# Substitutions in an antibody Fv directed at a PC4-domain protein

The binder covers several strands and their adjoining loops on a Rhodobacterales protein containing a transcriptional coactivator p15 (PC4) C-terminal domain. This surface mixes acidic, basic and nonpolar side chains. All structures and changes in binding described here are computed, and none is measured.

Target sequence: MQLAIIPKNQREEIRLSLDDYKGMQLVNLRIWFKADDGEFRPSQKGIAFKAELLPAVLEGLQAAQKGGTA

Starting antibody Fv: VH: QVQLQQSGAELSKPGASVKMSCKASGYTFTSKAIHWIKQRPGQGLEWIGYINPKSGKTEYNQNFKDKATLTADKSSSTAYMELSSLTSEDSAVYYCARLTLTAAYWGQGTTLTVSS VL: DIQLTQSPSSLAVSAGDNVTMSCKSSQSLTLDDFPNSFLAWYQQKPGQSPKLLIYWASTRASGVPDRFTGSGSGTDFTLTISRVQVEDLAIYYCHQDLSGYTFGGGTKLEIK

This is the structural model for those sequences.
């Protein structure tokens, strides 16, 4: 299930998905790129982790947000 | 709805060339590549190549680099394939298709018969 | 180049049977830590254009009955048709789009 598509630059976007893989719910955070045929395709640049790790990942992301300027 | 309407059947002589068309409707023509696929009578599907109508970029199966030429006309939303130096081996149904990672739309096919 | 080998080349079954057919790839059709394989299944009924049945190895295309099941990953893939019906008479092709675009040789399904 596609959750977010975030433009990174003219040829790349960050996609966040929640997928069922071998009986596990995995969060996939991956760069997709615009190929020569004009279609966005998933790249080798990405990570997948069990959805149960989301609280820890969210805590880390919230800490990073606090480090930015308003 | 997405539709790909192909030109009618062709009868040609060996050594000639033929140009067939694939008119797209129901989506933005320049947003997706058009693929071409050959199917000889009683045989399987063989990918020929694609054209990106926005950029004009093409990719060809090695077996078709000297046989097929793919073009597109943005103003008419039409893709074209020209086959050159026809032989009896070129007798087949030729499909155009909009193939993406998660969807496929195929034209009805154009039958080419090459006979002496 | 990625080659796809389908087996069997043909089979005949009775309506109501379950059937399984195979597609084997010469190279893995996956990316690191990516849940999907770049393999599709197409159905071509006599006199018709091919129709997409399955993409990402196991995801049914819109409107495809749930008796069609795709499975497998990496190099070995399977299409299963449960409770085969007369209208399932067709040739079934696998197709990869990880690197280039390749069709398998097809499996012809006949209903006795």
């Amino acid at each position: 299930m596609q959750l977010a598509i975030i433009p990174k630059n003219q040829r790349e976007e960050i996609r966040l998905s929640l997928d069922d893989y071998k009986g596990m719910q995995l969060v996939n955070l991956r760069i997709w790129f615009k190929a020569d045929d004009g279609e966005f395709r998933p790249s080798q640049k990405g990570i997948a982790f069990k959805a149960e790790l989301l609280p820890a990942v969210l805590e880390g992301l919230q800490a990073a947000q606090k480090g930015g300027t308003a | 709805q997405v539709q790909l309407q192909q030109s009618g059947a062709e009868l040609s002589k060996p050594g000639a060339s033929v140009k067939m068309s694939c008119k797209a409707s129901g989506y933005t023509f320049t947003s997706k590549a058009i693929h071409w696929i050959k199917q000889r009578p009683g045989q399987g599907l063989e990918w020929i190549g694609y054209i990106n109508p926005k950029s004009g970029k093409t990719e060809y199966n090695q077996n078709f680099k000297d046989k097929a030429t793919l073009t597109a006309d943005k103003s008419s939303s039409t893709a074209y394939m020209e086959l050159s130096s026809l032989t009896s081996e070129d007798s087949a149904v030729y499909y155009c298709a909009r193939l993406t990672l998660t969807a496929a739309y195929w034209g009805q096919g154009t039958t080419l018969t090459v006979s002496s | 180049d990625i080659q796809l080998t389908q087996s069997p080349s043909s089979l005949a079954v009775s309506a109501g049977d379950n059937v399984t057919m195979s597609c084997k790839s010469s190279q893995s059709l996956t990316l690191d830590d990516f849940p999907n394989s770049f393999l599709a299944w197409y159905q071509q009924k006599p006199g018709q254009s091919p129709k997409l049945l399955i993409y990402w190895a196991s995801t049914r295309a819109s409107g495809v009955p749930d008796r069609f099941t795709g499975s497998g990953s990496g190099t070995d893939f399977t299409l299963t048709i449960s409770r085969v019906q007369v209208e399932d008479l067709a040739i079934y092709y696998c197709h990869q789009d990880l690197s280039g675009y390749t069709f398998g040789g097809g499996t012809k399904l006949e209903i006795k």

Numbering is sequential along each chain and follows no antibody scheme. Binder residues carry the label VH or VL, and unlabelled residues belong to the target. Each candidate is built on and compared with the incumbent, the best design so far.

## 1. VL P35I and VL F38S

With VL P35I and VL F38S, the binder is predicted to underperform the starting design by a wide margin. In that design, VL Pro35 of CDR-L1 rests against Asp19 and VL Phe38 against Pro42. The candidate cannot be placed reliably on the target, so its contacts are unknown. Losing the proline's backbone constraint or the aromatic cover over Pro42 could be responsible.

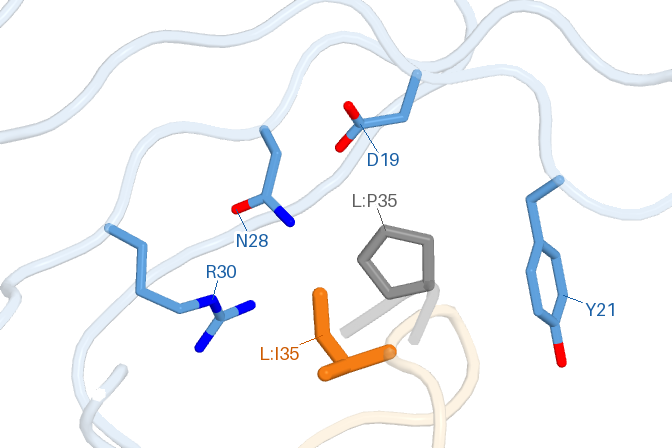
VL P35I is shown near Asp19, Tyr21, Asn28 and Arg30, with the old side chain gray, the new one orange and target residues blue. In every panel, a dashed line is a polar contact in that particular model; some don't hold up in repeat predictions, and the text doesn't count them.

## 2. VH T100R, VL F34L and VL F38I

Swapping in VH T100R, VL F34L and VL F38I gives a much weaker predicted binder. In the incumbent, VH Thr100 of CDR-H3 contacts Glu39, while VL Phe34 lies against Arg30, Trp32 and Pro42, sharing the proline with VL Phe38. No dependable complex emerges. Smaller aliphatic groups may be poor replacements for the flat rings, though the bulky arginine could also contribute.

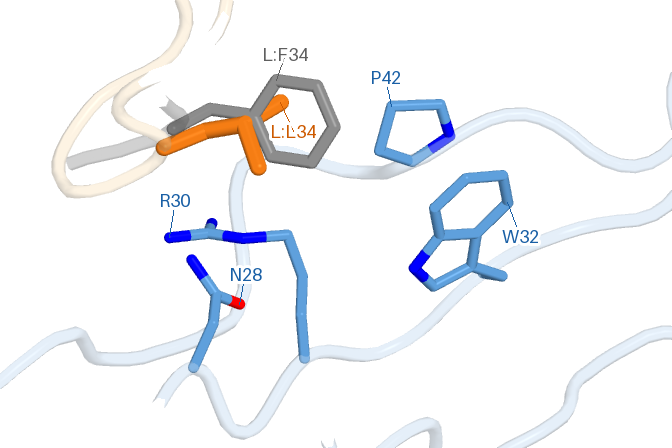
VL F34L is shown with Asn28, Arg30, Trp32 and Pro42.

## 3. VH Y50T and VL L31M

For VH Y50T with VL L31M, predicted affinity is down. VH Tyr50 in CDR-H2 originally leans on Asp37, and VL Leu31 in CDR-L1 on Pro42 and Gln44. Threonine has less reach than tyrosine, and methionine is more flexible than leucine. Either could loosen the fit, but the candidate's position is too uncertain to tell.

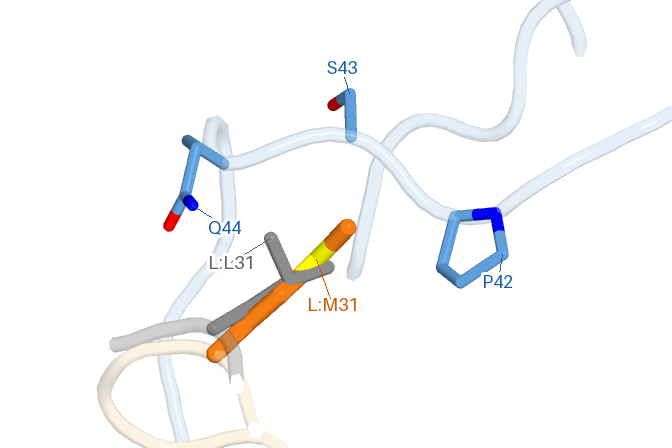
VL L31M is shown beside Pro42, Ser43 and Gln44.

## 4. VL N36H and VL Y101H

Modelled binding moves upward after VL N36H and VL Y101H. In CDR-L1, VL Asn36 has no persistent target contact, whereas the histidine just reaches Asp19. In CDR-L3, VL Tyr101 hydrogen-bonds to Asp37, and its replacement makes no lasting contact. Nearby, the backbone of VL Leu98 gains a hydrogen bond to Arg41.

That new bond and the approach of a potential hydrogen-bond donor to Asp19 may outweigh the loss, although neither substitution can be credited alone. Both are carried forward in the new incumbent.

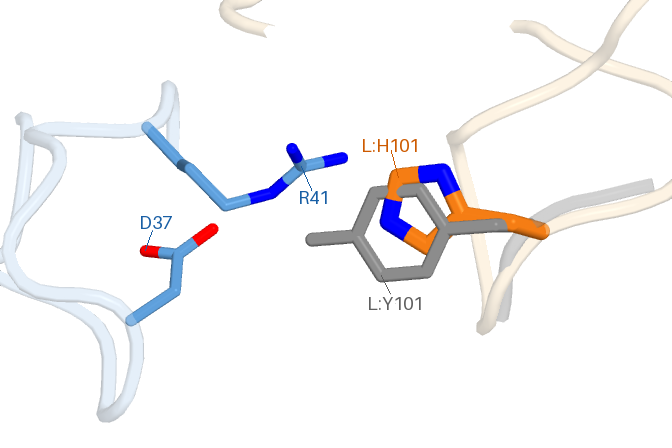
VL Y101H is shown with Asp37 and Arg41.

## 5. VH K32R and VH T100P

The form carrying VH K32R and VH T100P is predicted to grip the target less tightly. Arginine preserves the salt bridge from VH Lys32 in CDR-H1 to Glu39, while proline only grazes that glutamate, which VH Thr100 contacts more fully. VH Leu101 gains contact with Trp32, and VL Asp97 forms a salt bridge with Arg41. However, the VL Leu98 backbone bond to Arg41 disappears. That loss, or a proline constraint on CDR-H3, may offset the gains.

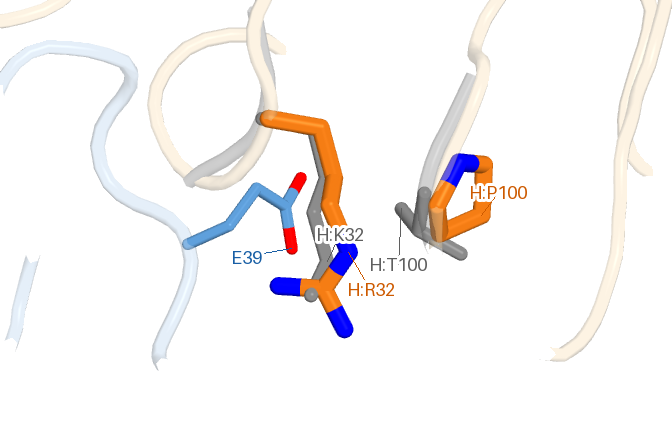
VH K32R and VH T100P are shown around Glu39.

## 6. VH T100S, VL D32G and VL S99T

With VH T100S, VL D32G and VL S99T, the binder outperforms the incumbent in the prediction. Serine makes only marginal contact with Glu39, less than VH Thr100 does. Glycine gives up the backbone hydrogen bond from VL Asp32 to Arg30, and VL position 99 has no stable target contact before or after.

The gains lie elsewhere. VH Lys32 settles against Glu39, VH Ala33 forms a backbone-to-backbone hydrogen bond with Asp37, and VH Leu101 reaches Trp32. Meanwhile, VH Tyr50 loses a hydrogen bond to the Asp37 backbone, and the VL Asp33 backbone releases Asn28 and Arg30. Smaller side chains may let the loops reseat, but individual contributions are unresolved. All three substitutions enter the incumbent.

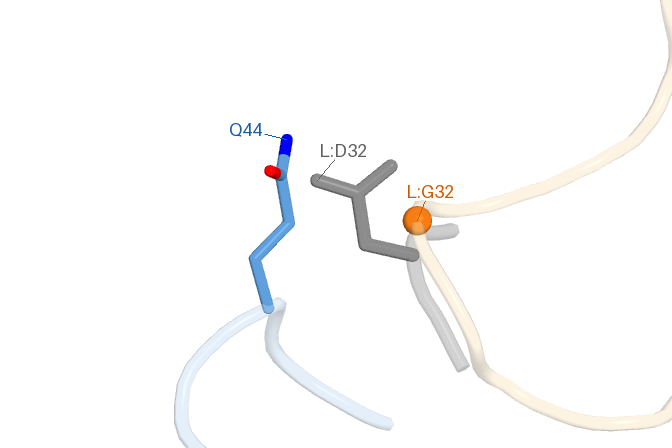
VL D32G is shown near Gln44.

## 7. VH S100D and VH L101E

Introducing VH S100D and VH L101E leaves a far weaker binder by prediction. Where VH Ser100 only brushes Glu39, aspartate puts a like charge beside it. Glutamate trades the packing of VH Leu101 against Trp32 and Arg41 for a salt bridge with Arg41. VL Asp97 also pairs with this arginine, but the backbone bonds to it from VL Asp97 and VL Leu98 are lost. The added salt bridges apparently cannot repay the repulsion and the lost contacts.

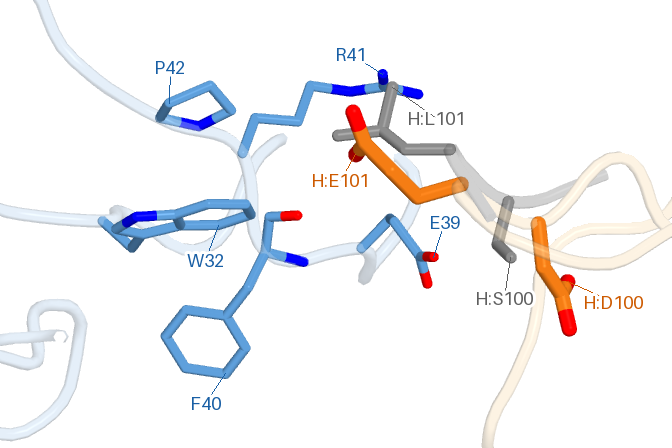
VH L101E and VH S100D are shown with Trp32, Glu39 and Arg41.

## 8. VL L31F and VL P35L

Computed affinity falls sharply with VL L31F and VL P35L. Phenylalanine meets the same residues as VL Leu31: Pro42, Ser43 and Gln44. VL Pro35 now lies against Asp19, Tyr21 and Asn28, whereas leucine keeps Tyr21 and exchanges the others for Leu26. This shift may reflect a less favorable CDR-L1 shape, but the contacts alone do not explain so large a drop.

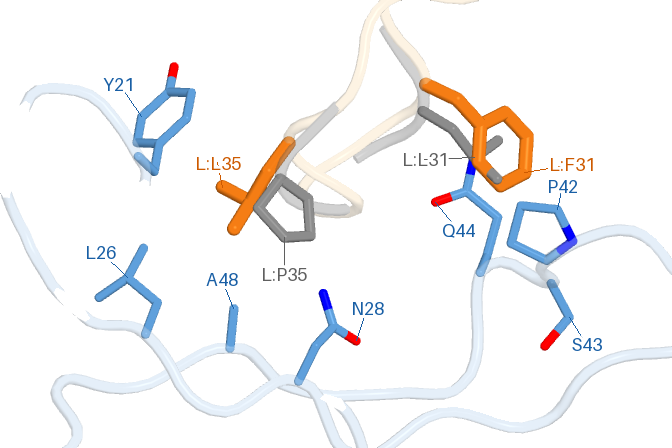
VL P35L and VL L31F are shown with Tyr21, Leu26, Asn28, Pro42, Ser43 and Gln44.

## 9. VH Y50T, VH L99Y and VL L31P

After VH Y50T, VH L99Y and VL L31P, modelled binding moves steeply downward. In the incumbent, VH Tyr50 covers Asp36 and Asp37, VH Leu99 skims Glu39, and VL Leu31 sits along Pro42 to Gln44. The candidate has no trustworthy binding orientation. Lost aromatic packing, added bulk in CDR-H3 and a new proline in CDR-L1 are all plausible causes.

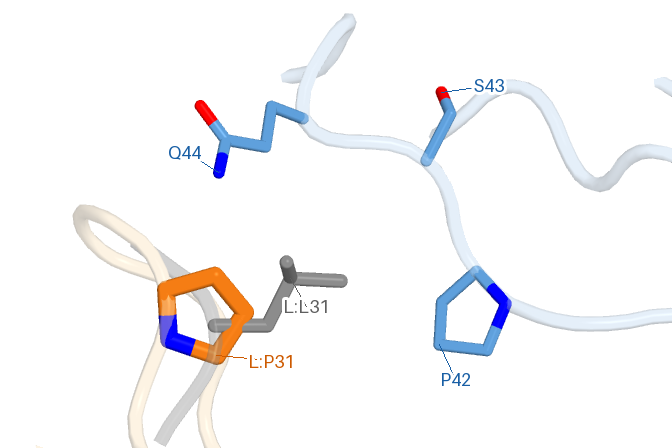
VL L31P is shown beside Pro42, Ser43 and Gln44.

## 10. VH Y50L, VL L31G and VL P35G

The version with VH Y50L, VL L31G and VL P35G is expected to hold the target much less tightly. It removes the ring beside Asp36 and Asp37, the leucine along Pro42 to Gln44, and the proline against Asp19, Tyr21 and Asn28. Its placement is unresolved. The glycines offer little packing surface and may leave CDR-L1 too mobile.

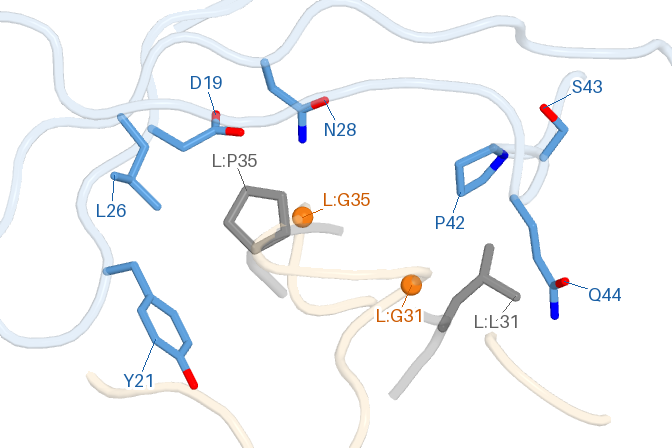
VL P35G and VL L31G are shown with Asp19, Tyr21, Asn28, Pro42, Ser43 and Gln44.

## 11. VH Y50F, VL F34Y and VL P35H

With VH Y50F, VL F34Y and VL P35H, the binder is predicted to fall short of the incumbent. Phenylalanine retains the VH Tyr50 contacts with Asp36 and Asp37. Tyrosine at VL position 34 keeps Arg30 and Pro42 but exchanges Trp32 for Asn28. Histidine preserves the contacts of VL Pro35 and adds hydrogen bonds to Asp19 and Asn28.

However, VL His36 loses the hydrogen bond it makes to Asp19 in the incumbent, and VL Trp56 of CDR-L2 leaves Trp32. The histidines may compete for Asp19, and reduced aromatic packing around Trp32 may add to the cost.

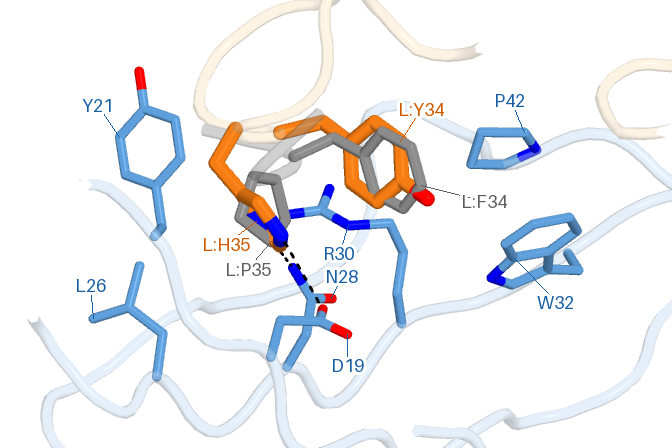
VL P35H and VL F34Y are shown with Asp19, Tyr21, Asn28, Arg30, Trp32 and Pro42.

## 12. VH L101V and VL F34T

Substituting VH L101V and VL F34T yields a much weaker predicted binder. The incumbent's VH Leu101 touches Trp32 and Arg41, and its VL Phe34 touches Arg30, Trp32 and Pro42. No reliable arrangement is found for the candidate. Both replacements are shorter and branch near the backbone, so they probably leave the area around Trp32 underfilled.

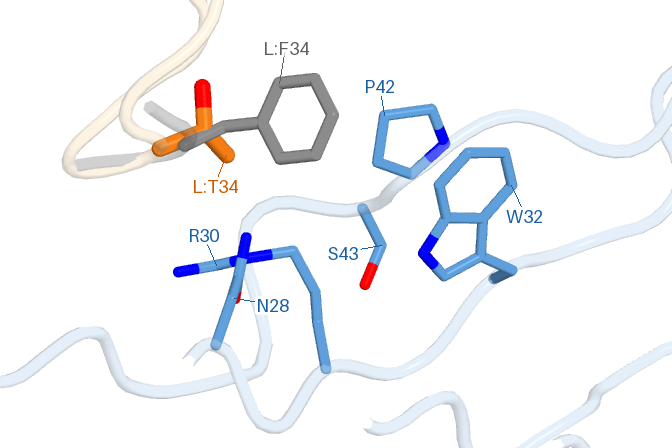
VL F34T is shown with Arg30, Trp32 and Pro42.

## 13. VH L101D, VL F34G and VL D97E

For VH L101D, VL F34G and VL D97E, predicted affinity is far lower. The first two remove the leucine and phenylalanine that flank Trp32. The third lengthens VL Asp97, which hydrogen-bonds to Arg41 through its backbone. The complex is too uncertain for contacts to be assigned. An acidic group and a glycine are likely poor substitutes for nonpolar packing, and the effect of VL D97E cannot be separated from theirs.

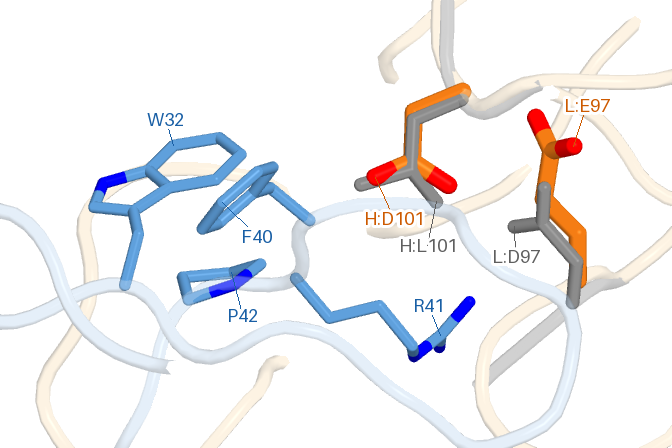
VH L101D and VL D97E are shown with Trp32 and Arg41, with the candidate laid onto the incumbent's pose.

## 14. VH L101I and VL P35Y

Modelled binding shifts strongly downward after VH L101I and VL P35Y. Isoleucine keeps the VH Leu101 contact with Arg41 but loses Trp32. Tyrosine retains the partners of VL Pro35, extends to Leu26 and Ala48, and hydrogen-bonds to Asp19 and, through its own backbone, to Tyr21. Elsewhere, VL Phe34 also leaves Trp32, and VL Asp97 gains a salt bridge to Arg41 as VL Leu98 loses its backbone bond there. The tyrosine's broader footprint seems unable to compensate for the losses at Trp32 and Arg41.

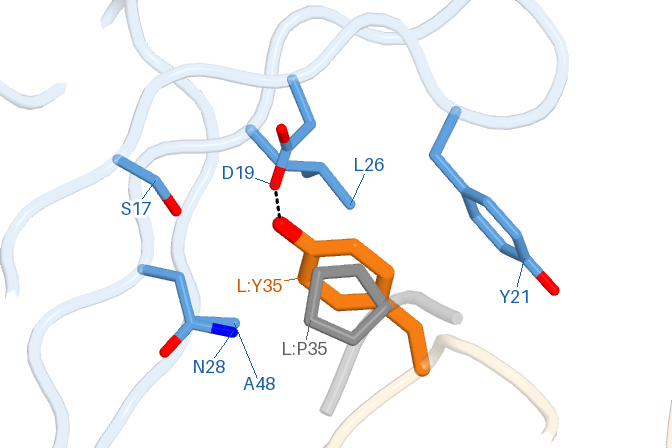
VL P35Y is shown with Asp19, Tyr21, Leu26, Asn28 and Ala48.

## 15. VH S31T, VL P35V and VL H36F

The binder bearing VH S31T, VL P35V and VL H36F has a looser predicted grip. Threonine in CDR-H1 only grazes Gly38, as VH Ser31 does. Valine contacts Tyr21 and Leu26, and its backbone hydrogen-bonds to Tyr21, but it gives up the proline's contacts with Asp19 and Asn28. Phenylalanine lies against Asp19 and Tyr21 yet cannot supply the hydrogen bond of VL His36. VH Lys32 also loses its packing against Glu39, and VH Ala33 its backbone bond with Asp37, so the cost may be spread across both chains.

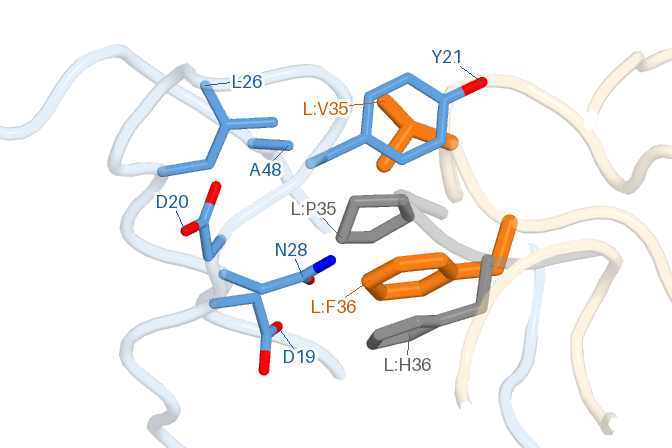
VL P35V and VL H36F are shown with Asp19, Tyr21, Leu26 and Asn28.

## 16. VH Y50F and VH L99N

With VH Y50F and VH L99N, the binder underperforms the incumbent in the prediction. The local contacts explain little: phenylalanine still covers Asp36 and Asp37, and asparagine, like VH Leu99, only skims Glu39. VL Asp97 again gains a salt bridge to Arg41 while VL Leu98 loses its backbone bond. The same exchange appears in candidates 5, 7 and 14, suggesting that it marks a less favorable fit around Arg41.

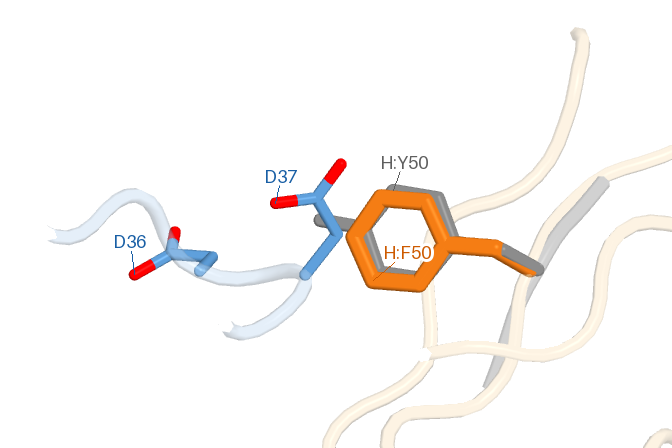
VH Y50F is shown beside Asp36 and Asp37.

## The best design and the target's preferences

Candidate 6 is the best design, carrying VH T100S and VL D32G, N36H, S99T and Y101H. It is predicted to bind far better than the starting Fv, with moderate confidence in the modelled interface.

Final sequence: VH: QVQLQQSGAELSKPGASVKMSCKASGYTFTSKAIHWIKQRPGQGLEWIGYINPKSGKTEYNQNFKDKATLTADKSSSTAYMELSSLTSEDSAVYYCARLSLTAAYWGQGTTLTVSS VL: DIQLTQSPSSLAVSAGDNVTMSCKSSQSLTLGDFPHSFLAWYQQKPGQSPKLLIYWASTRASGVPDRFTGSGSGTDFTLTISRVQVEDLAIYYCHQDLTGHTFGGGTKLEIK

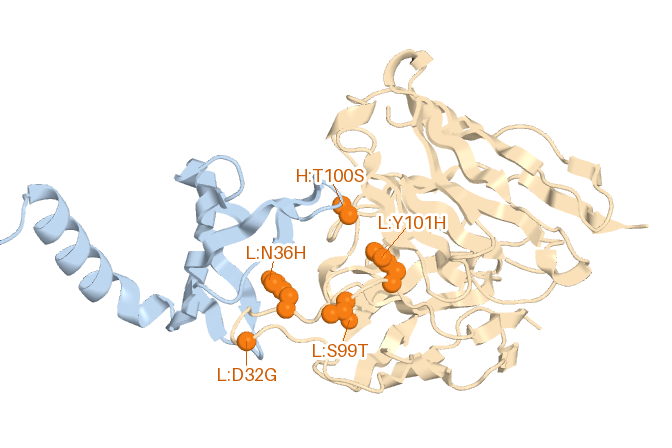
The whole final complex is shown with the target pale blue, the binder pale orange and side chains that differ from the start as orange spheres.

Because every candidate combines substitutions, preferences at single positions are inferences. The predictions favor nonpolar packing around Trp32 and Pro42, supplied by leucines at VH 101 and VL 31 and aromatic rings at VL 34, 38 and 56. Beside Asp19, they favor proline at VL 35 followed by a hydrogen-bonding histidine. Arg41 appears best served by backbone hydrogen bonds from VL Asp97 and VL Leu98, while VL Asp33 pairs with Arg30.

Along the acidic stretch, the favored design pairs VH Lys57 with Asp36 and VH Lys32 with Glu39. VH Tyr50, VH Asn52 and VH Ala33 hold the Asp36–Asp37 loop, and VH 100 is a small, neutral serine.

The predictions argue against negative charge beside Glu39, against shrinking or charging the side chains around Trp32, and against replacing VL Pro35. They also disfavor extra salt bridges to Arg41 that come at the expense of backbone hydrogen bonds.